Researcher: The target is a bacterial DUF1737 domain-containing protein: MSTRVSFATIQTTLPGGDEDHYRLSQKVAERDQQLHDYGRHGYRLANTVTVAGTEFVTVIDTLTKEDD

The starting nanobody, numbered sequentially, is: QVQLVESGGGLVQAGDSLRLACAASGITGSIIFMGWFRQAPGKEREYIARIFAKNGSTYYADSVKGRYTISRDNAKNTAYLQMNSLKPEDTANYYCAALILSYSGGSVPIGFYWGQGTQVTVSS

Folding the sequences together gives this model.
């Protein structure tokens, strides 16, 4: 196989019990920007999972890029 | 498109109970959490309850703790708010809200969505 694959991850922690959803919106926007930035460098989103705690949900994005 | 539709509001007397429902449709991925806000005339919107879809963890504002119970039916993408021992101060427009992860042509955007609200009026 002549194609190499690079991996990256983005971890975003989203608050779930905050009466001011402004911080939630900020975290979502930060994730959107990070995904955009990786996309500009040739990465594609391969997988997204969520992990729920008691007060927060963590979103984990795995990105891949074909090199060479 | 994602839609949230509330139902179950109405006019009741103090001490009565009501059960609100919020049905989500147009989901291409998964709900992260569902919750309820309320807004009385001339007041700021109040975050009152939410439930995480994956583990069922709940949050309640102090103003409703012990009187309100949030639950959900995973099979129907529906959240419920059981409101007991209602007081005139609970009079408000009640909004369902949800944080939803969607699949969209190789992307997985996350969005925060609101319903149009259902009015609850509690007379003394």
């Amino acid at each position: 196989m002549s194609t190499r694959v690079s991996f990256a991850t983005i971890q975003t922690t989203l608050p779930g019990g905050d009466e001011d959803h402004y911080r939630l919106s900020q975290k979502v926007a930060e994730r959107d920007q990070q995904l955009h930035d990786y996309g500009r460098h040739g990465y594609r989103l391969a997988n997204t999972v969520t992990v729920a705690g008691t007060e927060f949900v963590t979103v984990i994005d795995t990105l891949t890029k074909e090199d060479d | 498109q994602v839609q949230l539709v509330e139902s179950g509001g109405g006019l009741v007397q103090a001490g009565d109970s009501l059960r609100l429902a919020c049905a989500a449709s147009g989901i291409t991925g998964s709900i992260i959490f569902m919750g309820w806000f309320r807004q009385a005339p001339g007041k700021e919107r109040e975050y009152i309850a939410r439930i995480f879809a994956k583990n069922g963890s709940t949050y309640y504002a102090d103003s409703v703790k012990g009187r309100y119970t949030i639950s959900r039916d995973n099979a129907k993408n529906t959240a419920y708010l059981q409101m007991n021992s209602l007081k005139p101060e609970d009079t408000a427009n009640y909004y369902c809200a949800a944080l939803i992860l969607s699949y969209s042509g190789g992307s997985v955007p996350i969005g925060f969505y609101w319903g149009q609200g259902t009015q609850v009026t509690v007379s003394s």

Modeller: All structures and effects on binding here are computed predictions, not measurements.

Researcher: The first mutant combines N55W, S107W and I110Q. In CDR2, N55 hydrogen-bonds to the target's backbone at A52 and G53. In CDR3, S107 grazes target L45, and I110 rests against target V28, R31 and V59. Gain, loss or neutral?

Modeller: A predicted loss, with the nanobody docking differently. W55 lies against target D37, Y38, H41 and Y43, W107 brushes target T58, and Q110 finds no steady partner. Losing both polar and hydrophobic anchors may explain the move, though no single mutation can be blamed.

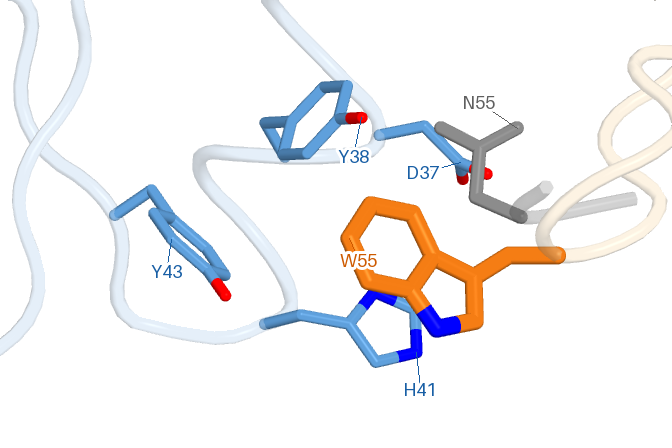
N55W near target D37, Y38, H41 and Y43, with the old binder laid onto the new pose, the old side chain gray, the new one orange and target residues blue. In every panel, a dashed line is a polar contact in that particular model; the text follows the consensus of the predictions, so the two can differ.

Researcher: Back on the starting design, take R50I with L99Y. R50, in CDR2, hydrogen-bonds to the backbone of target G16 and T54, while L99, in CDR3, touches target L24. Is binding predicted to be stronger?

Modeller: No, it appears far weaker, and no reliable docking emerges. Isoleucine's side chain cannot hydrogen-bond, and tyrosine may crowd the leucine's site. Either could be responsible.

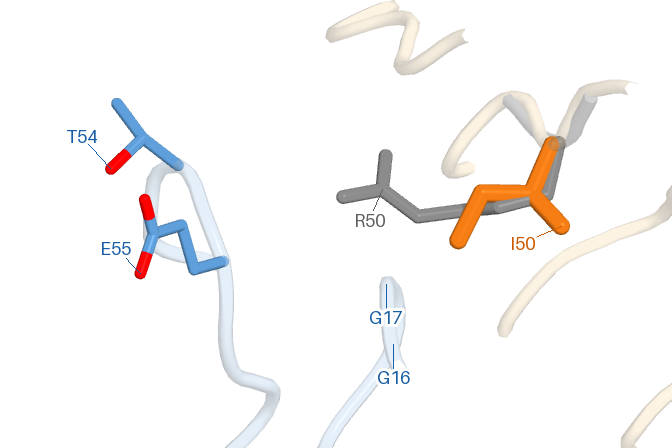
R50I laid onto the earlier pose, with target G16, G17, T54 and E55.

Researcher: What about I110S alone, changing the residue against target V28, R31 and V59? Good idea or bad for binding?

Modeller: Bad: predicted binding drops sharply, and the placement becomes uncertain. The two valines and the arginine's hydrocarbon stem offer a greasy surface, which a small polar serine probably cannot cover.

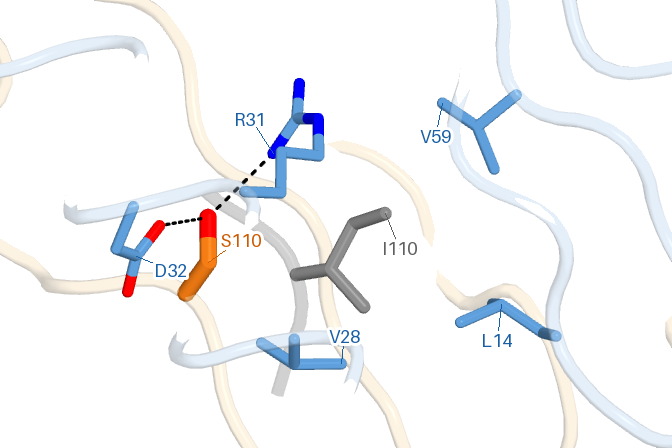
I110S with target L14, V28, R31, D32 and V59.

Researcher: Next are I32V, N55Y and V108I. I32, in CDR1, touches target V57, and N55 bonds to target A52 and G53. V108, in CDR3, meets target L45 and T48 and bonds to target R31 through its own backbone. Is affinity lost or gained?

Modeller: The prediction is a heavy loss, without a dependable binding mode. Two mutations look conservative, so replacing the compact asparagine with a ring is a plausible cause, but this mutant does not isolate it.

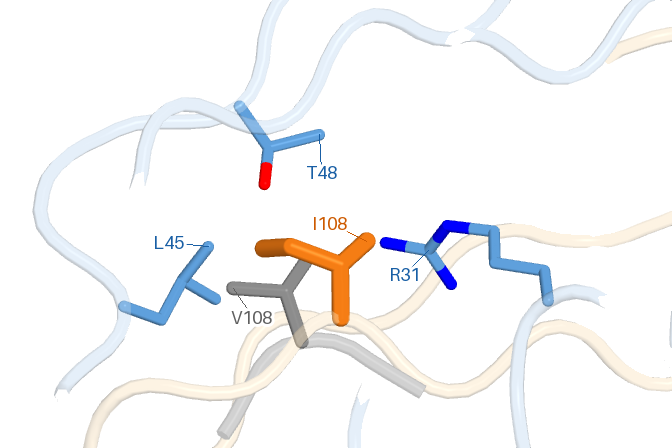
V108I with target R31, L45 and T48.

Researcher: Does L99R, at the contact with target L24, help or hurt?

Modeller: It hurts badly in the prediction, leaving the docking unresolved. A charge is likely costly against this hydrophobic part of the target's helix.

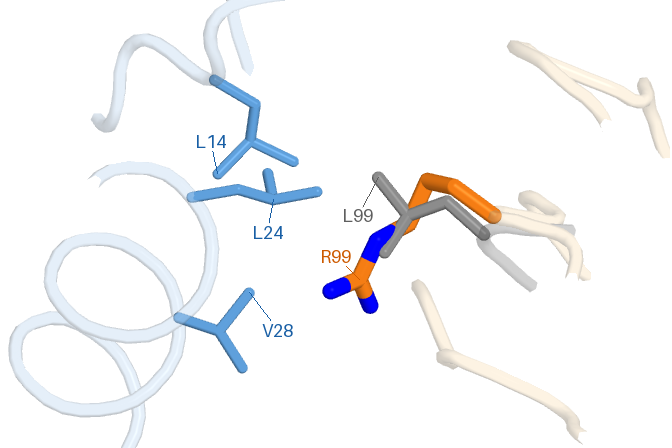
L99R with target L14, L24 and V28.

Researcher: Now R50L alone, replacing the arginine that bonds to target G16 and T54. How would you label it?

Modeller: A large predicted loss, with no convincing complex. Arginine can donate hydrogen bonds to backbone carbonyls on two target loops at once. Leucine offers neither the reach nor the donors, which probably explains the result.

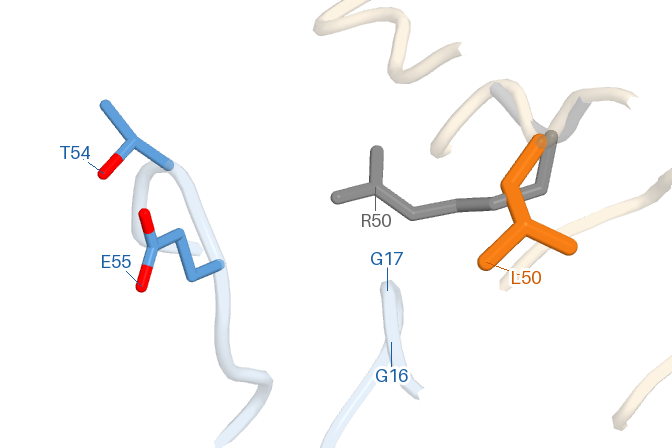
R50L laid onto the earlier pose, with target G16, G17, T54 and E55.

Researcher: F52, in CDR2, lies against target G16, G53, E55, F56 and V57. Should F52K bind more strongly?

Modeller: No, it is expected to bind much more weakly, and its position is unsettled. Although target E55 is acidic, the ring seems to serve mainly as a nonpolar cover for this surface, a role that suits charged lysine poorly.

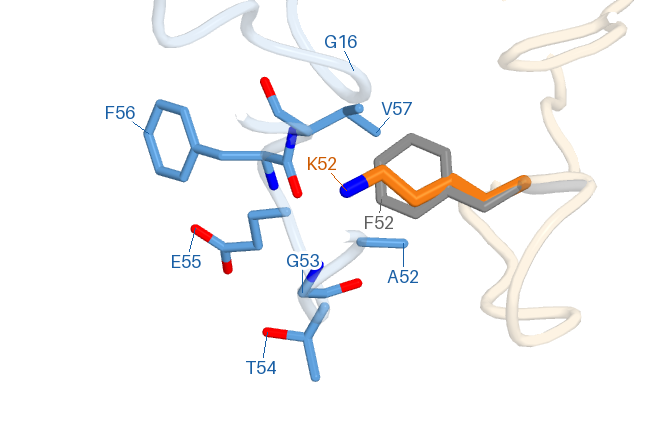
F52K laid onto the earlier pose, with target G16, A52, G53, T54, E55, F56 and V57.

Researcher: R50K and N55S change the residues bonding to the target's backbone at G16, T54, A52 and G53. A good idea?

Modeller: A bad one; modelled affinity falls steeply and no trustworthy arrangement remains. Keeping charge and polarity is not enough in this pair. Both replacements are shorter, and lysine lacks arginine's forked tip, so geometry may matter.

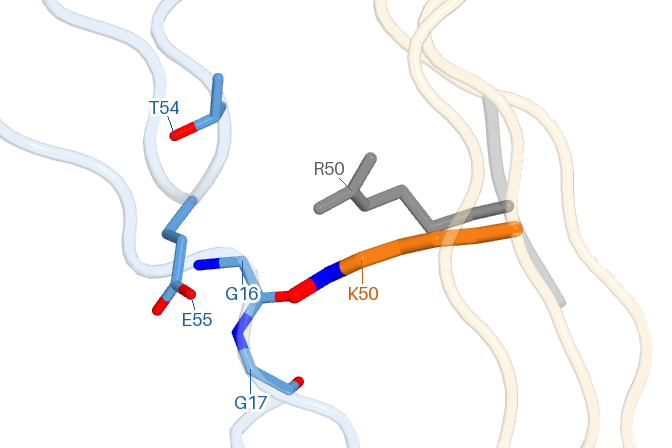
R50K with target G16, G17, T54 and E55.

Researcher: Consider I32D, R50H and F52A. The originals touch target V57, bridge target G16 and T54, and cover the surface around target F56, respectively. Does affinity rise or fall?

Modeller: It is computed to fall a long way, with the docking in doubt. Aspartate brings charge to a hydrophobic contact, histidine shortens the bridge, and alanine removes the ring. Any of these could contribute.

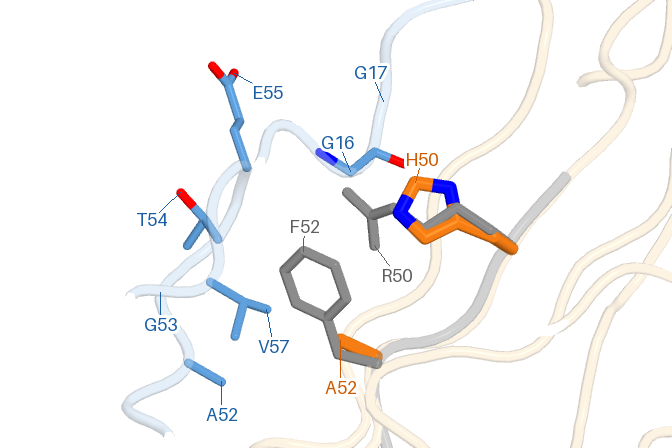
F52A and R50H laid onto the earlier pose, with target G16, G17, A52, G53, T54, E55 and V57.

Researcher: Do F33M, F52M and N55D help or hurt? F33, in CDR1, touches target L24, F52 covers the area around target F56, and N55 bonds to target A52 and G53.

Modeller: Together they hurt predicted binding greatly, and no clear fit appears. Aspartate lacks asparagine's side-chain donor, which could matter beside backbone carbonyls, but the effects of the two methionines cannot be separated from it.

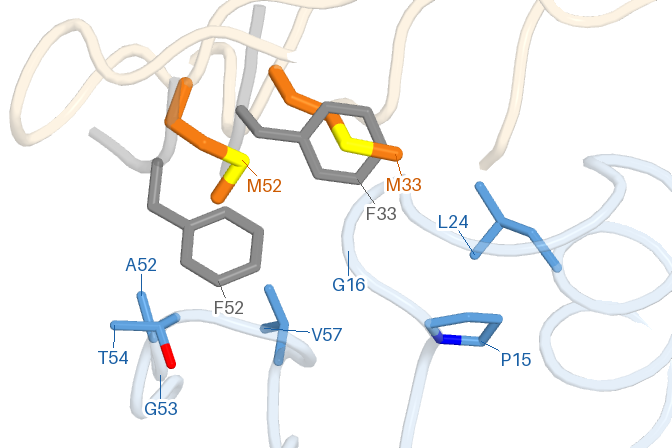
F52M and F33M with target P15, G16, L24, A52, G53, T54 and V57.

Researcher: I32L alters the residue touching target V57. Gain, loss or neutral?

Modeller: A predicted gain, making this the incumbent. L32 keeps target V57 and adds target T50. Leucine branches farther from the backbone, which may let it span both strands. Elsewhere, binder F33 trades target L24 for G16, and binder L99 picks up target L14.

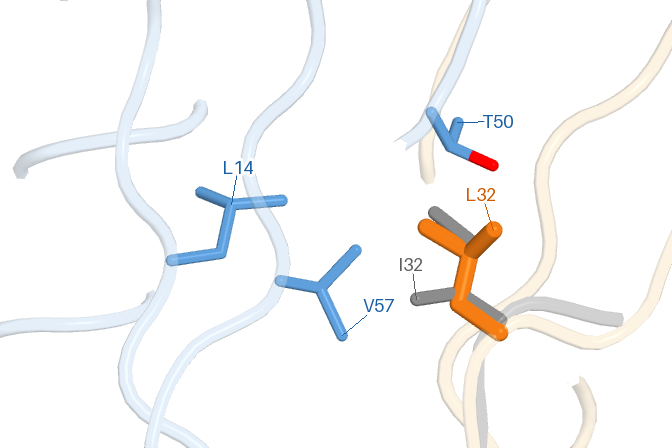
I32L with target L14, T50 and V57.

Researcher: On that incumbent, take F33I, I110E and F112H. F33 now meets target G16, I110 meets target L14, R31 and V59, and F112, in CDR3, meets target H21 and L24. Is stronger binding predicted?

Modeller: No, far weaker, with no credible docking. Glutamate could in principle pair with target R31, but it would also face hydrophobic neighbours, as the earlier serine did. Replacing both phenylalanines may add to the cost.

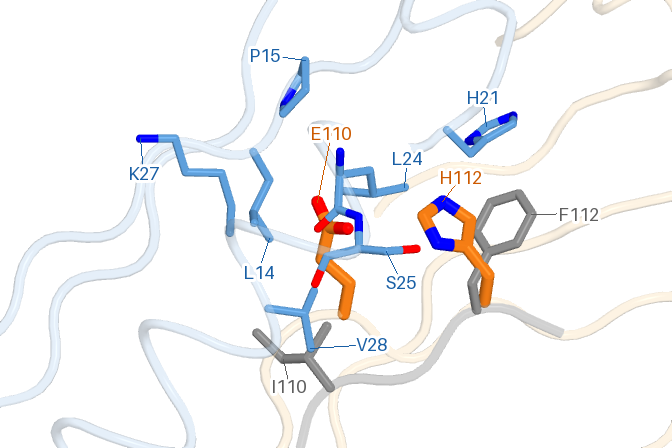
I110E and F112H laid onto the earlier pose, with target L14, P15, H21, L24, S25, K27 and V28.

Researcher: Next come F52M, V108S and P109W. F52 covers target G16, G53 and E55 through V57. V108 touches target L45 and T48, with a backbone bond to target R31, which binder P109 only skims. Good idea or bad?

Modeller: Good: predicted affinity rises, and all three carry forward. M52 lies against target E55 and F56, S108 hydrogen-bonds to target R31, and W109 hardly meets that arginine. Binder Y103 takes over the contacts with target L45 and T48. Credit cannot be divided, but methionine at 52, seen earlier in a losing combination, is acceptable here, perhaps because it stays nonpolar.

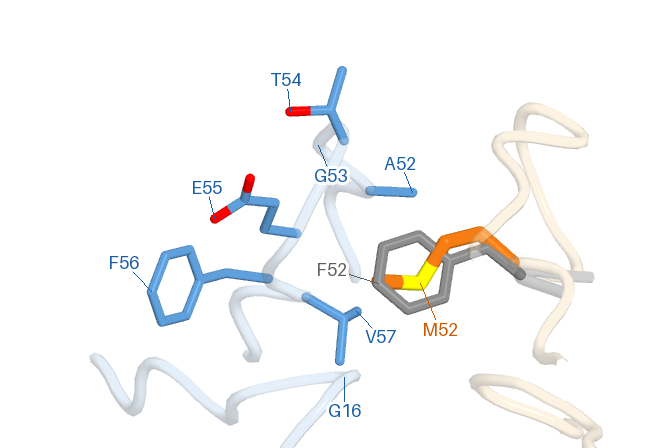
F52M with target G16, A52, G53, T54, E55, F56 and V57.

Researcher: R50 still bonds to the backbone of target G16 and T54, and S57, in CDR2, also bonds to that of T54. Does R50S with S57H lose or gain affinity against the incumbent?

Modeller: It loses a great deal in the prediction, and the complex is poorly defined. Serine is probably too short to bridge the loops, while histidine may disturb the other bond to target T54.

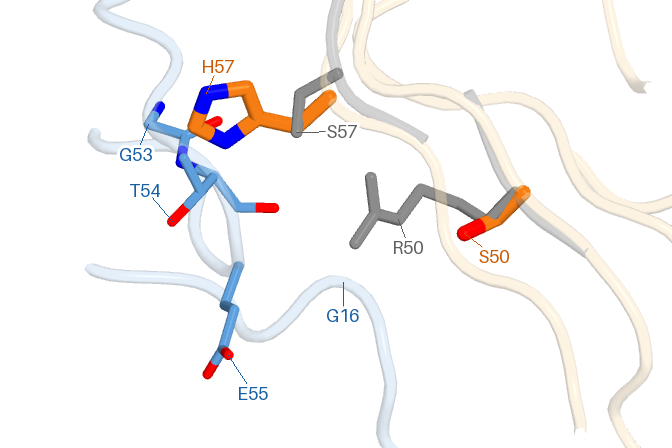
R50S and S57H laid onto the earlier pose, with target G16, G53, T54 and E55.

Researcher: Does R50Y alone, at that same bridge between target G16 and T54, help or hurt?

Modeller: Predicted binding suffers severely, with no assured placement. Tyrosine is long, but its single hydroxyl on a rigid ring probably cannot reproduce arginine's spread of donors.

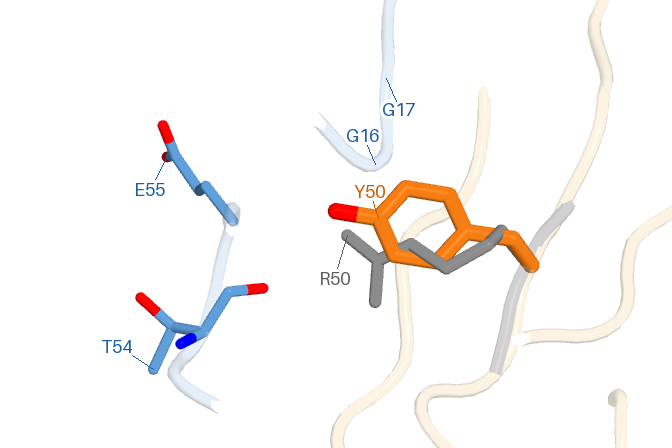
R50Y laid onto the earlier pose, with target G16, G17, T54 and E55.

Researcher: Now F33Y with Y103S. F33 rests on target G16. Y103, in CDR3, touches target L45 and T48 and hydrogen-bonds to the latter. What is the label?

Modeller: A computed gain, and both mutations join the incumbent. Y33 keeps target G16 and adds a hydrogen bond to the backbone of target P15, while S103 makes no lasting contact. The new bond is an appealing explanation, although neither mutation appears alone. Y103's contacts seem dispensable in this setting.

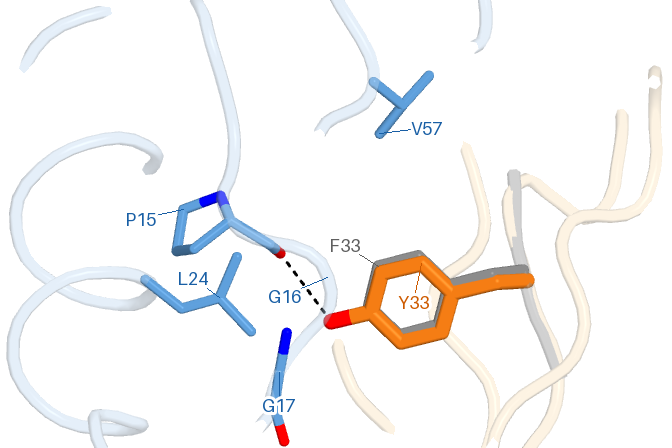
F33Y with target P15, G16, G17, L24 and V57.

Researcher: L101, in CDR3, only brushes target R31, T48 and T50. Is L101I expected to bind more strongly?

Modeller: No, it appears comparable, so the incumbent keeps L101. I101 settles against target T50, binder M52 gains target V57, and binder W114 gains target H21. These added contacts do not explain the unchanged outcome.

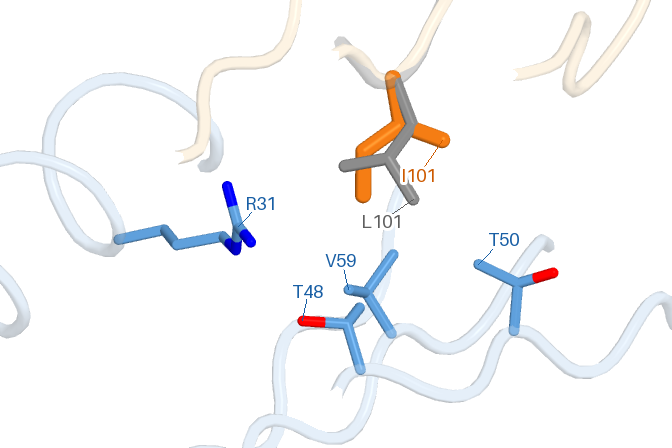
L101I with target R31, T48, T50 and V59.

Researcher: Take K54S, S108G and F112W. K54, in CDR2, hydrogen-bonds to both the backbone and side chain of target T50. S108 bonds to target R31, and F112 lies against target H21 and L24. Good or bad for binding?

Modeller: Bad; predicted binding drops markedly and the nanobody shifts. S54 just grazes target A52 and V57, G108 bonds to target R31 through its backbone, and W112 keeps both partners. Binder L32 loses target T50 and V57, while binder Y33 leaves target G16 for L14 and L24. Losing the lysine's bonds may loosen that side, though glycine's flexibility or tryptophan's bulk could also contribute.

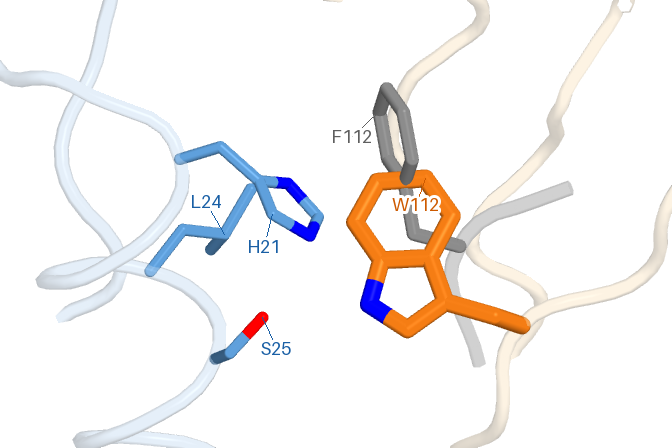
F112W with target H21, L24 and S25.

Researcher: Which design is best overall?

Modeller: The incumbent carrying I32L, F33Y, F52M, Y103S, V108S and P109W. It has a confidently modelled interface and is predicted to bind far better than the start. Its sequence is: QVQLVESGGGLVQAGDSLRLACAASGITGSILYMGWFRQAPGKEREYIARIMAKNGSTYYADSVKGRYTISRDNAKNTAYLQMNSLKPEDTANYYCAALILSSSGGSSWIGFYWGQGTQVTVSS

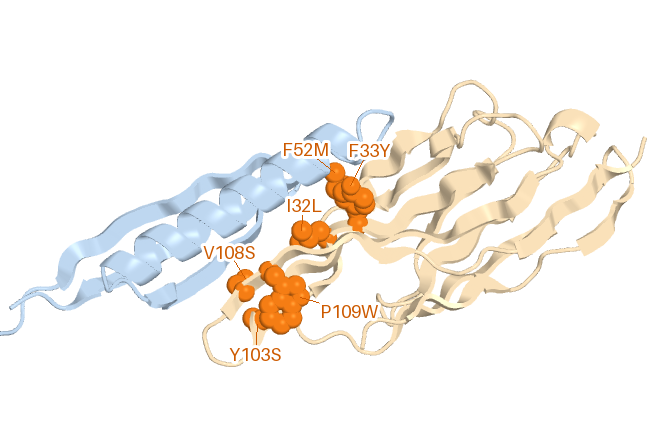
The whole final complex, with the target pale blue, the binder pale orange and side chains that differ from the start as orange spheres.

Researcher: What does this target want from a binder?

Modeller: The predictions favor hydrogen bonds to its exposed backbone, supported by hydrophobic contacts. Binder R50 bridges target G16 and T54, and every mutant replacing it fares far worse. Binder Y33 bonds to target P15, K54 to target T50, N55 to target A52 and G53, and S57 to target T54. Framework Y47 bonds to target G16 and lies along that loop, with binder Y59 against target D18.

On the target's strands, the predictions favor nonpolar residues: leucine at binder position 32, and methionine or phenylalanine at 52. Binder L99, I110 and F112 together cover target L14 and the helix face of H21, L24, V28 and R31, with binder S108 bonding to that arginine.

They argue against replacing binder R50, putting positive charge at 52 or 99, or making 110 polar. Changes to binder K54 and N55 also warrant caution, though that evidence comes only from combined mutations.